Minibinder design against a PemK/MazF family toxin

The target was a type II toxin-antitoxin system PemK/MazF family toxin from a Deltaproteobacteria bacterium: MPVGVPRRWHVYVVDREPRVGTKPGKQRPCLAIQPVEFGEAGLRSTVVLPTTTRLVRGEAFPLRVRVPAGVCRLAKDSDILIDQILARDNDLFRKDLGILPEGLQQEVRSALTEFLDLA

The starting design was an 88-residue minibinder: DNDSEDDAEEDDRIRFLAFLIRIRRNVREVAEKMRKKGKSEEDVNKLRRLADVGKQILIEKFLSNKDPQKAIKEAKEFAEYLKSLANQ

Predicted complex (target, then binder):
């Protein structure tokens, strides 16, 4: 089943890029941060933040927001990469892993505001 | 997949930059407190300029790559100092 229009605050399995030759494209869990109404109105890309399981040791807020294993069906503790804002074609979204809990949504909002100096 | 040396260097950069961002936020908080206490904008601007010089010194130290852990520690200490001022 296709994912449909990606919804903000959901984590998705997203293909990094279209397949290259016979090698499968790398997939990463990514947090959608774009309001859904733009995709519903025909915008074909969605802004995301990728995640990584290679964790920075020590304090890394606001550049990293920690998501514990199990949240959004993530197998391992992960970091949301606040500085790696990307736009991805909606066709690259493969699977909805669920909505980020509200406390983590607020942490991501704060991290983006601080990183981008939007306060 | 990545060279472990490149990963450690990138982690150090992320940590250092995170503390620089926190310094900026903490300067803003100190400035807000100064204004509530009736300090002039000139006094607030002196704080901002001193913090900018401090950040530049830290950046130069980190980029020298002689002792990146010391630069990270000093950035953390500066952020913590400013936080303590904001809480006074």
């Amino acid at each position: 089943m296709p994912v449909g229009v990606p919804r903000r605050w959901h984590v998705y399995v997203v293909d990094r890029e279209p397949r290259v030759g016979t090698k499968p494209g790398k997939q990463r869990p990514c947090l959608a941060i774009q309001p859904v109404e733009f995709g519903e109105a025909g915008l074909r890309s969605t802004v995301v933040l990728p995640t990584t399981t290679r964790l920075v040791r020590g304090e890394a807020f606001p550049l990293r927001v920690r998501v514990p294993a199990g949240v959004c069906r993530l197998a391992k503790d992960s970091d949301i990469l606040i500085d790696q804002i990307l736009a991805r074609d909606n066709d690259l979204f493969r699977k909805d892993l669920g909505i980020l809990p509200e406390g983590l949504q607020q942490e991501v909002r704060s991290a983006l505001t601080e990183f981008l100096d939007l306060a | 997949d990545n060279d472990s040396e490149d990963d450690a260097e990138e982690d150090d950069r992320i940590r250092f930059l995170a503390f620089l961002i926190r310094i900026r936020r903490n300067v803003r908080e100190v400035a807000e407190k100064m204004r509530k206490k009736g300090k002039s904008e000139e006094d607030v601007n002196k704080l901002r300029r001193l913090a900018d010089v401090g950040k530049q010194i830290l950046i130069e130290k980190f980029l020298s790559n002689k002792d990146p852990q010391k630069a990270i520690k000093e950035a953390k200490e500066f952020a913590e100092y400013l936080k303590s001022l904001a809480n006074q």

The site ran from target Arg54 to Arg64, mostly loop, and took in helical Glu114 and Phe115 and nearby Asp117. The binder's first helix lay across it, with Ile14, Ala18 and Ile21 on a largely hydrophobic middle, acidic residues facing target Arg54 at one end, and arginines facing target Glu114 and Asp117 at the other.

All structures and outcomes here were computed, and none came from an experiment. Each step edited the best design so far, called the template. Edited residues lay in the binder's first helix unless noted.

Step 1 was D7R+L17Q+A18F+F19L. Asp7 had formed a salt bridge with target Arg54, Ala18 had rested on Ala60, and Leu17 and Phe19 had grazed Leu63 and Glu59, respectively. The mutant's predicted binding was greatly diminished. It could not be placed reliably on the target. Arg7 may have repelled target Arg54, and a ring at position 18 may have crowded the loop.

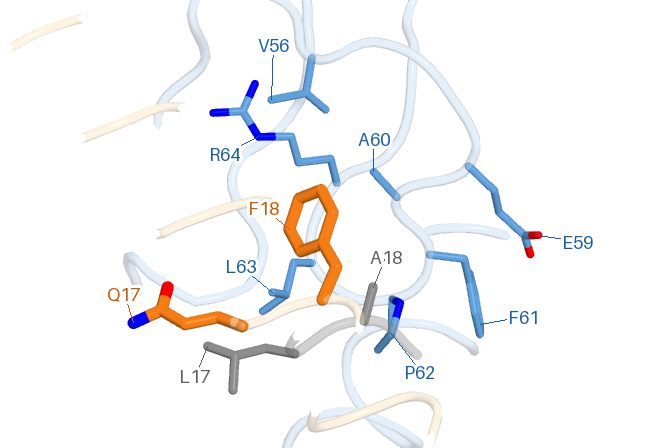
A18F and L17Q near target Ala60 and Leu63, with old side chains gray, new ones orange and target residues blue. Only one of the repeated predictions is pictured each time, with dashes for its possible hydrogen bonds; only those that persist from model to model count as bonds in the text.

Step 2 was D7R+I14K+R15L+F19A. Besides revisiting Asp7 and Phe19, it replaced Ile14, which had nestled against target Val56, Leu63 and Arg64, and Arg15, which had touched Val56 and hydrogen-bonded to the Arg57 backbone. The edits were predicted to make a much looser binder than the template. No dependable pose emerged. Positive charge beside target Arg54 and within the hydrophobic patch could each have been costly.

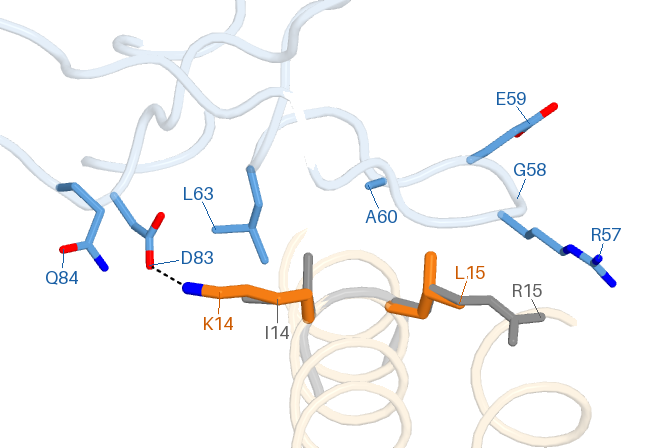
I14K and R15L near target Arg57, Glu59, Ala60 and Leu63.

Step 3 was D7M+L17F+A18L+I21L. Ile21 had covered target Pro62, Leu63, Glu114 and Phe115, while Asp7, Leu17 and Ala18 had met Arg54, Leu63 and Ala60. The prediction: a worse binder. Phe17 and Leu18 both pressed on target Leu63, but Leu21 lost Glu114. Salt bridges from binder positions 7, 11 and 22 disappeared, although Glu10 gained one with target Arg64. The added hydrophobic bulk apparently did not repay the lost charge pairs.

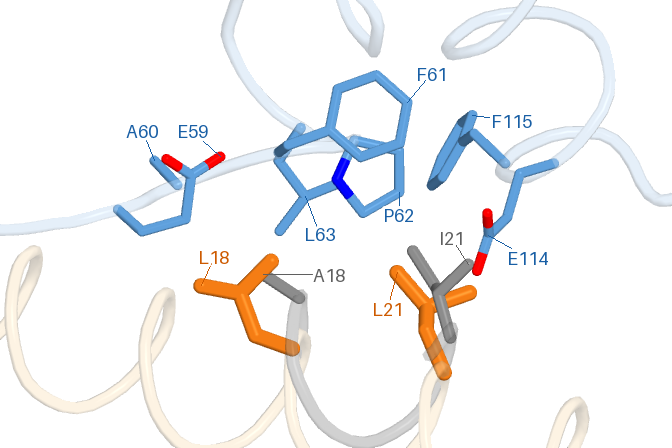
I21L and A18L near target Ala60, Pro62, Leu63 and Phe115.

Step 4 was D7I+I14L+F19I+R28K. Asp7 and Arg28 had paired with target Arg54 and Asp117, Ile14 had sat by Val56, and Phe19 had brushed Glu59. In this binder, the edits reduced predicted binding. Leu14 and Lys28 kept the old partners, but Ile7 scarcely reached target Arg54 and Ile19 made no lasting contact. Binder Arg24 also lost its salt bridge, and Arg15 and Ile21 lost packing, so several small losses may have added up.

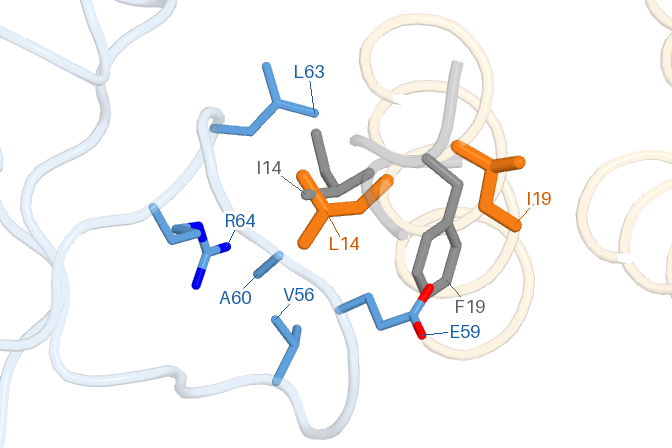
I14L and F19I near target Val56, Glu59, Leu63 and Arg64.

Step 5 was D1M+D7E. Asp1, in the binder's opening loop, had no steady partner, and Asp7 had paired with target Arg54. Placed in the template, the edits seemed inconsequential for predicted binding, and they were not kept. Met1 stayed clear of the target, while Glu7 lay against Arg54 without a salt bridge, which suggested that this bridge was dispensable.

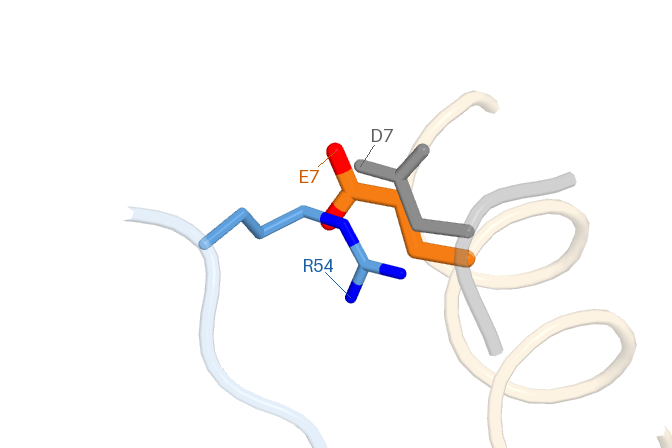
D7E beside target Arg54.

Step 6 was A18F+R25M. Ala18 had touched target Ala60, and Arg25 had formed a salt bridge with Glu114. The computed binding call was a loss. The binder shifted, with Phe18 against target Glu59 and Phe61, and uncharged Met25 against Glu114. Ile14 slid from target Arg64 to Ala60, and Ile21 from Leu63 to Phe61. The ring may have been too large for the original seating, though its effect was not separated from that of R25M.

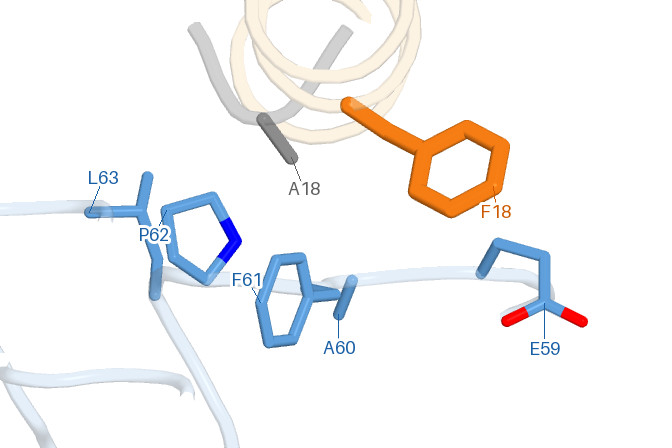
A18F beside target Glu59, Ala60 and Phe61.

Step 7 was D7E+R25K, again made on the starting design, where Asp7 and Arg25 had bridged to target Arg54 and Glu114. The mutant's predicted binding was enhanced, and it became the template. Glu7 and Lys25 touched the same partners without salt bridges, while binder Arg28 moved its bridge from target Asp117 to Glu114. D7E had made little difference in step 5, so perhaps the smaller lysine left room for that move, but R25K was not tried alone.

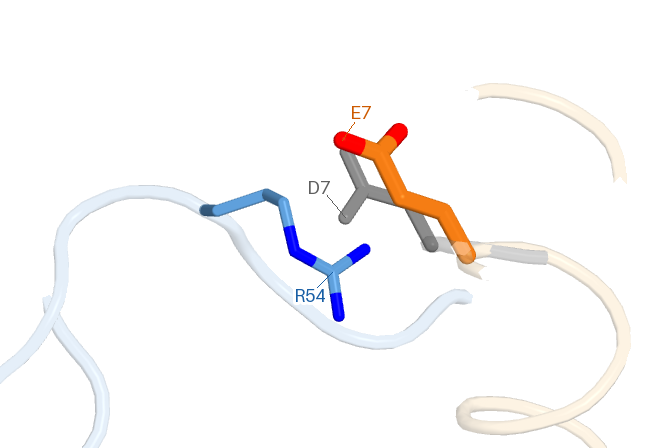
D7E next to target Arg54.

Step 8 was E7D+R15K+A18G+R28K. Glu7, Arg15 and Ala18 had lain against target Arg54, Val56 and Ala60, and Arg28 had paired with Glu114 and touched Ala119. The edits were expected to make a looser binder than the template. Asp7 and Lys15 kept their partners, but Gly18 only skimmed the target loop. Lys28 turned to target Asp117 and the Ala119 backbone, leaving Lys25 to pair with Glu114. Glycine offers little to pack with and destabilizes helices, which may have compounded the change at position 28.

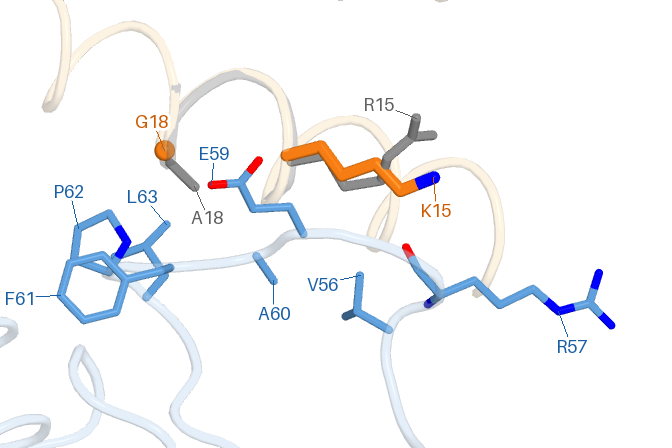
R15K and A18G near target Val56, Arg57, Ala60 and Leu63.

Step 9 was E7D+R28L. Glu7 had leaned on target Arg54, and Arg28 had engaged Glu114 and Ala119. The prediction: a far worse binder. Asp7 still touched target Arg54, but Leu28 only brushed Asp117, and a new bridge from Lys25 to target Glu114 did not compensate. Since the two acids had looked interchangeable in step 5, the likelier cause was the loss of a long, positive side chain beside the target's acidic patch.

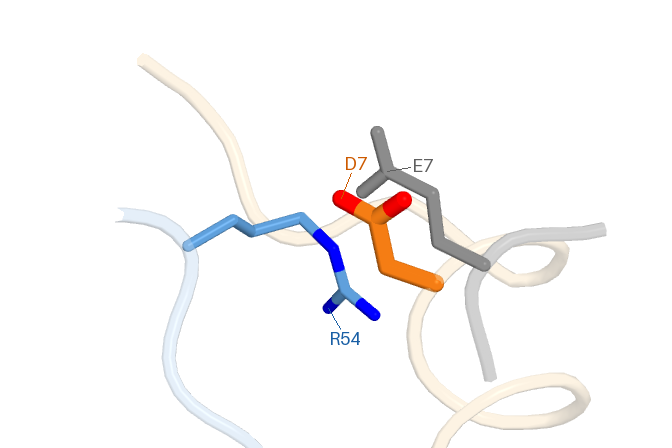
E7D beside target Arg54.

Step 10 was D3L+A18S+L20W+L50E. Ala18 had rested on target Ala60, whereas Asp3, Leu20 and the second helix's Leu50 had no lasting target contact. In this binder, the edits boosted predicted binding, and all four entered the template. Ser18 still touched target Ala60 and added hydrogen bonds to the backbones of Ala60 and Leu63. Binder Arg22 traded a hydrogen bond to target Phe61 for contact with Pro62. A small hydroxyl plausibly suited this close approach to the loop backbone. The other new residues stayed off the interface, though indirect contributions could not be excluded.

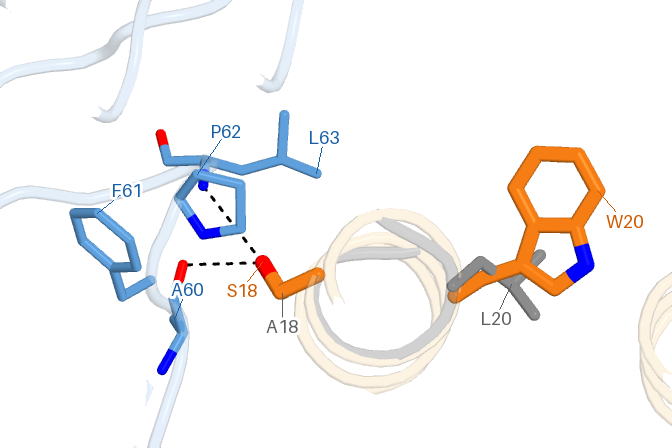
A18S and L20W with target Ala60, Phe61, Pro62 and Leu63.

Step 11 was I21L+R22Q. Ile21 had spanned target Pro62, Leu63, Glu114 and Phe115, and Arg22 had paired with Glu59 and touched Pro62. The edits seemed inconsequential for modelled binding, and the template stayed as it was. Leu21 kept only target Pro62 and Leu63, and Gln22 hydrogen-bonded to the Phe61 backbone. Binder Leu17 settled onto target Leu63 and Arg24 bridged to Glu114, perhaps offsetting the losses.

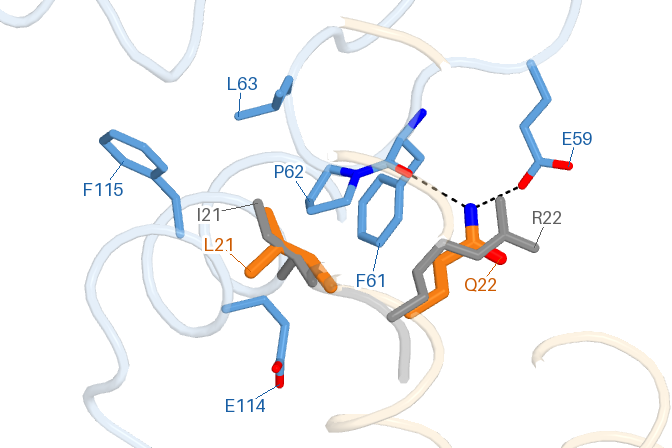
I21L and R22Q near target Glu59, Phe61, Pro62 and Leu63.

Step 12 was E7Y+E10Q+I21A+R28K. Glu7 had touched target Arg54, Glu10 had grazed Arg54 and Arg64, Ile21 had linked the target's loop and helix, and Arg28 had paired with Glu114. The computed binding call was a large loss. The binder shifted, Ala21 reached only target Pro62, and Lys28 paired with Asp117. Tyr7 and Gln10 made little or no contact, and Asp11 lost its bridge to target Arg54. An underfilled middle and a less acidic end probably both mattered.

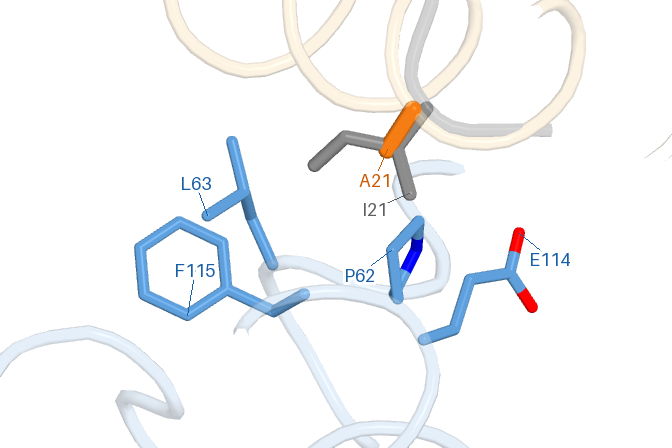
I21A near target Pro62, Leu63, Glu114 and Phe115.

Step 13 was I14F+S18G. Ile14 had fitted against target Val56, Leu63 and Arg64, and Ser18 had bonded to the loop backbone. The mutant's predicted binding was sharply diminished. Phe14 missed target Arg64, Gly18 lost the hydrogen bonds, and Ile21 came away from target Leu63 and Phe115. Enlarging one side chain while removing another a turn away may have unseated the helix.

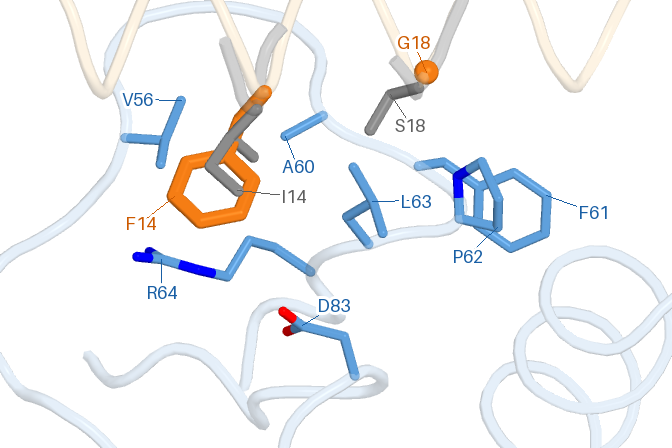
I14F and S18G near target Val56, Ala60, Leu63 and Arg64.

Step 14 was D11E+R24N+K25L+R28Y. Asp11 had paired with target Arg54 and touched Val56. Arg24 had held target Asp117 and the Glu114 backbone, and Lys25 and Arg28 had also met Glu114. The edits were predicted to make a much looser binder than the template. The pose was too uncertain to read, but removing three positive charges opposite the acidic patch was a plausible cause.

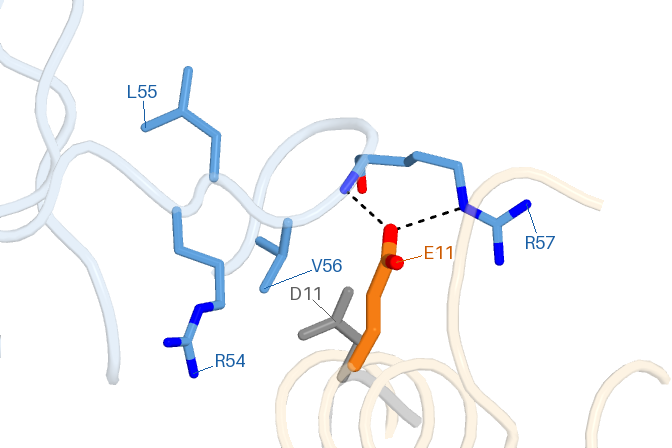
D11E near target Arg54 and Val56.

Step 15 was I14F+R15E+I21R+R24Q. Ile14 and Ile21 had covered the target's hydrophobic middle, Arg15 had touched Val56, and Arg24 had paired with Asp117. The prediction: a far worse binder. No trustworthy placement was found. Charge in a nonpolar spot at position 21, bulk at 14 and the removal of the arginines at 15 and 24 could all have contributed.

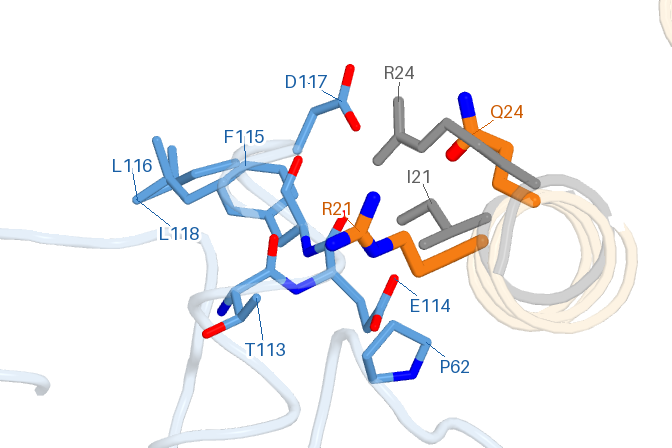
I21R and R24Q laid onto the template's pose, near target Pro62, Glu114, Phe115 and Asp117.

Step 16 was S18I+R22Y. Ser18 had hydrogen-bonded to target Ala60 and Leu63, and Arg22 had engaged Glu59 and Pro62. In this binder, the edits greatly reduced predicted binding. Ile18 touched the target from Ala60 through Leu63 without hydrogen bonds, and Tyr22 bonded to the Phe61 backbone in place of the salt bridge. Although Glu7 and Glu10 gained bridges, Ile14 lost target Val56 and Arg64, and Arg15 lost Val56. The bulkier residue at 18 may have propped the helix away from these partners.

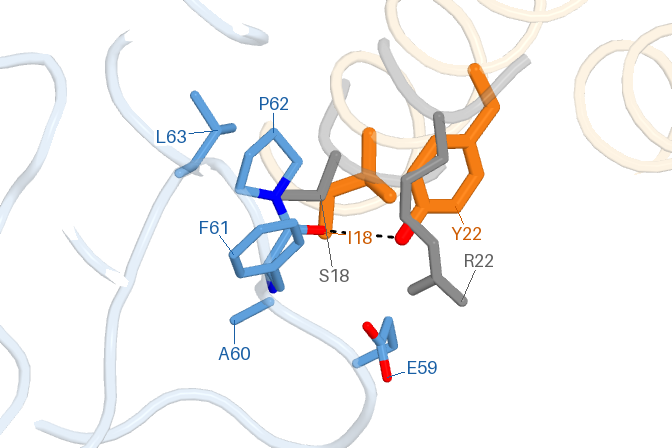
S18I and R22Y near target Glu59, Ala60, Phe61 and Leu63.

The best design came from step 10, carried D3L+D7E+A18S+L20W+R25K+L50E, and was predicted to bind far better than the start: DNLSEDEAEEDDRIRFLSFWIRIRKNVREVAEKMRKKGKSEEDVNKLRREADVGKQILIEKFLSNKDPQKAIKEAKEFAEYLKSLANQ

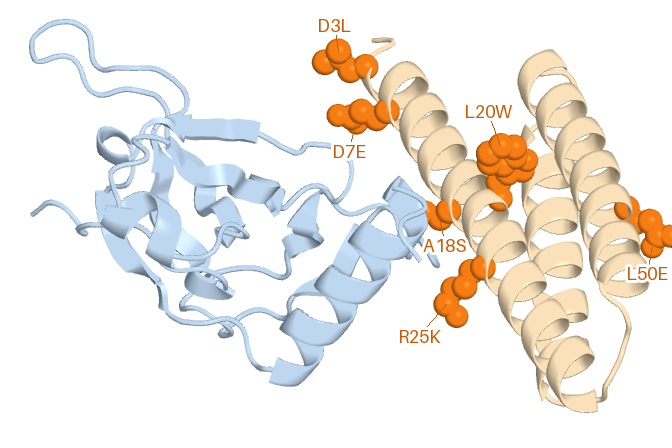
The final complex, with the target pale blue, the binder pale orange and side chains that differ from the start as orange spheres.

The predictions favored a helix with a hydrophobic middle and oppositely charged ends, though grouped edits left each position's share an inference. In the middle, they favored isoleucine at binder position 14, against target Val56, Leu63 and Arg64, and at 21, against Pro62, Leu63 and Phe115. Leucine at 21 was tolerated alongside glutamine at 22. Position 18 suited a small side chain, with serine able to bond to the target backbone. At the ends, the favored pattern was acids at 7 and 11 facing target Arg54, and Arg24, Lys25 and Arg28 facing target Glu114 and Asp117. Binder Arg15 and Arg22 lined the edge along target Val56 and Glu59.

The predictions disfavored designs with glycine or a bulky residue at 18, leucine, phenylalanine or lysine at 14, alanine or arginine at 21, a positive or uncharged residue at 7, or uncharged residues at 24, 25 or 28.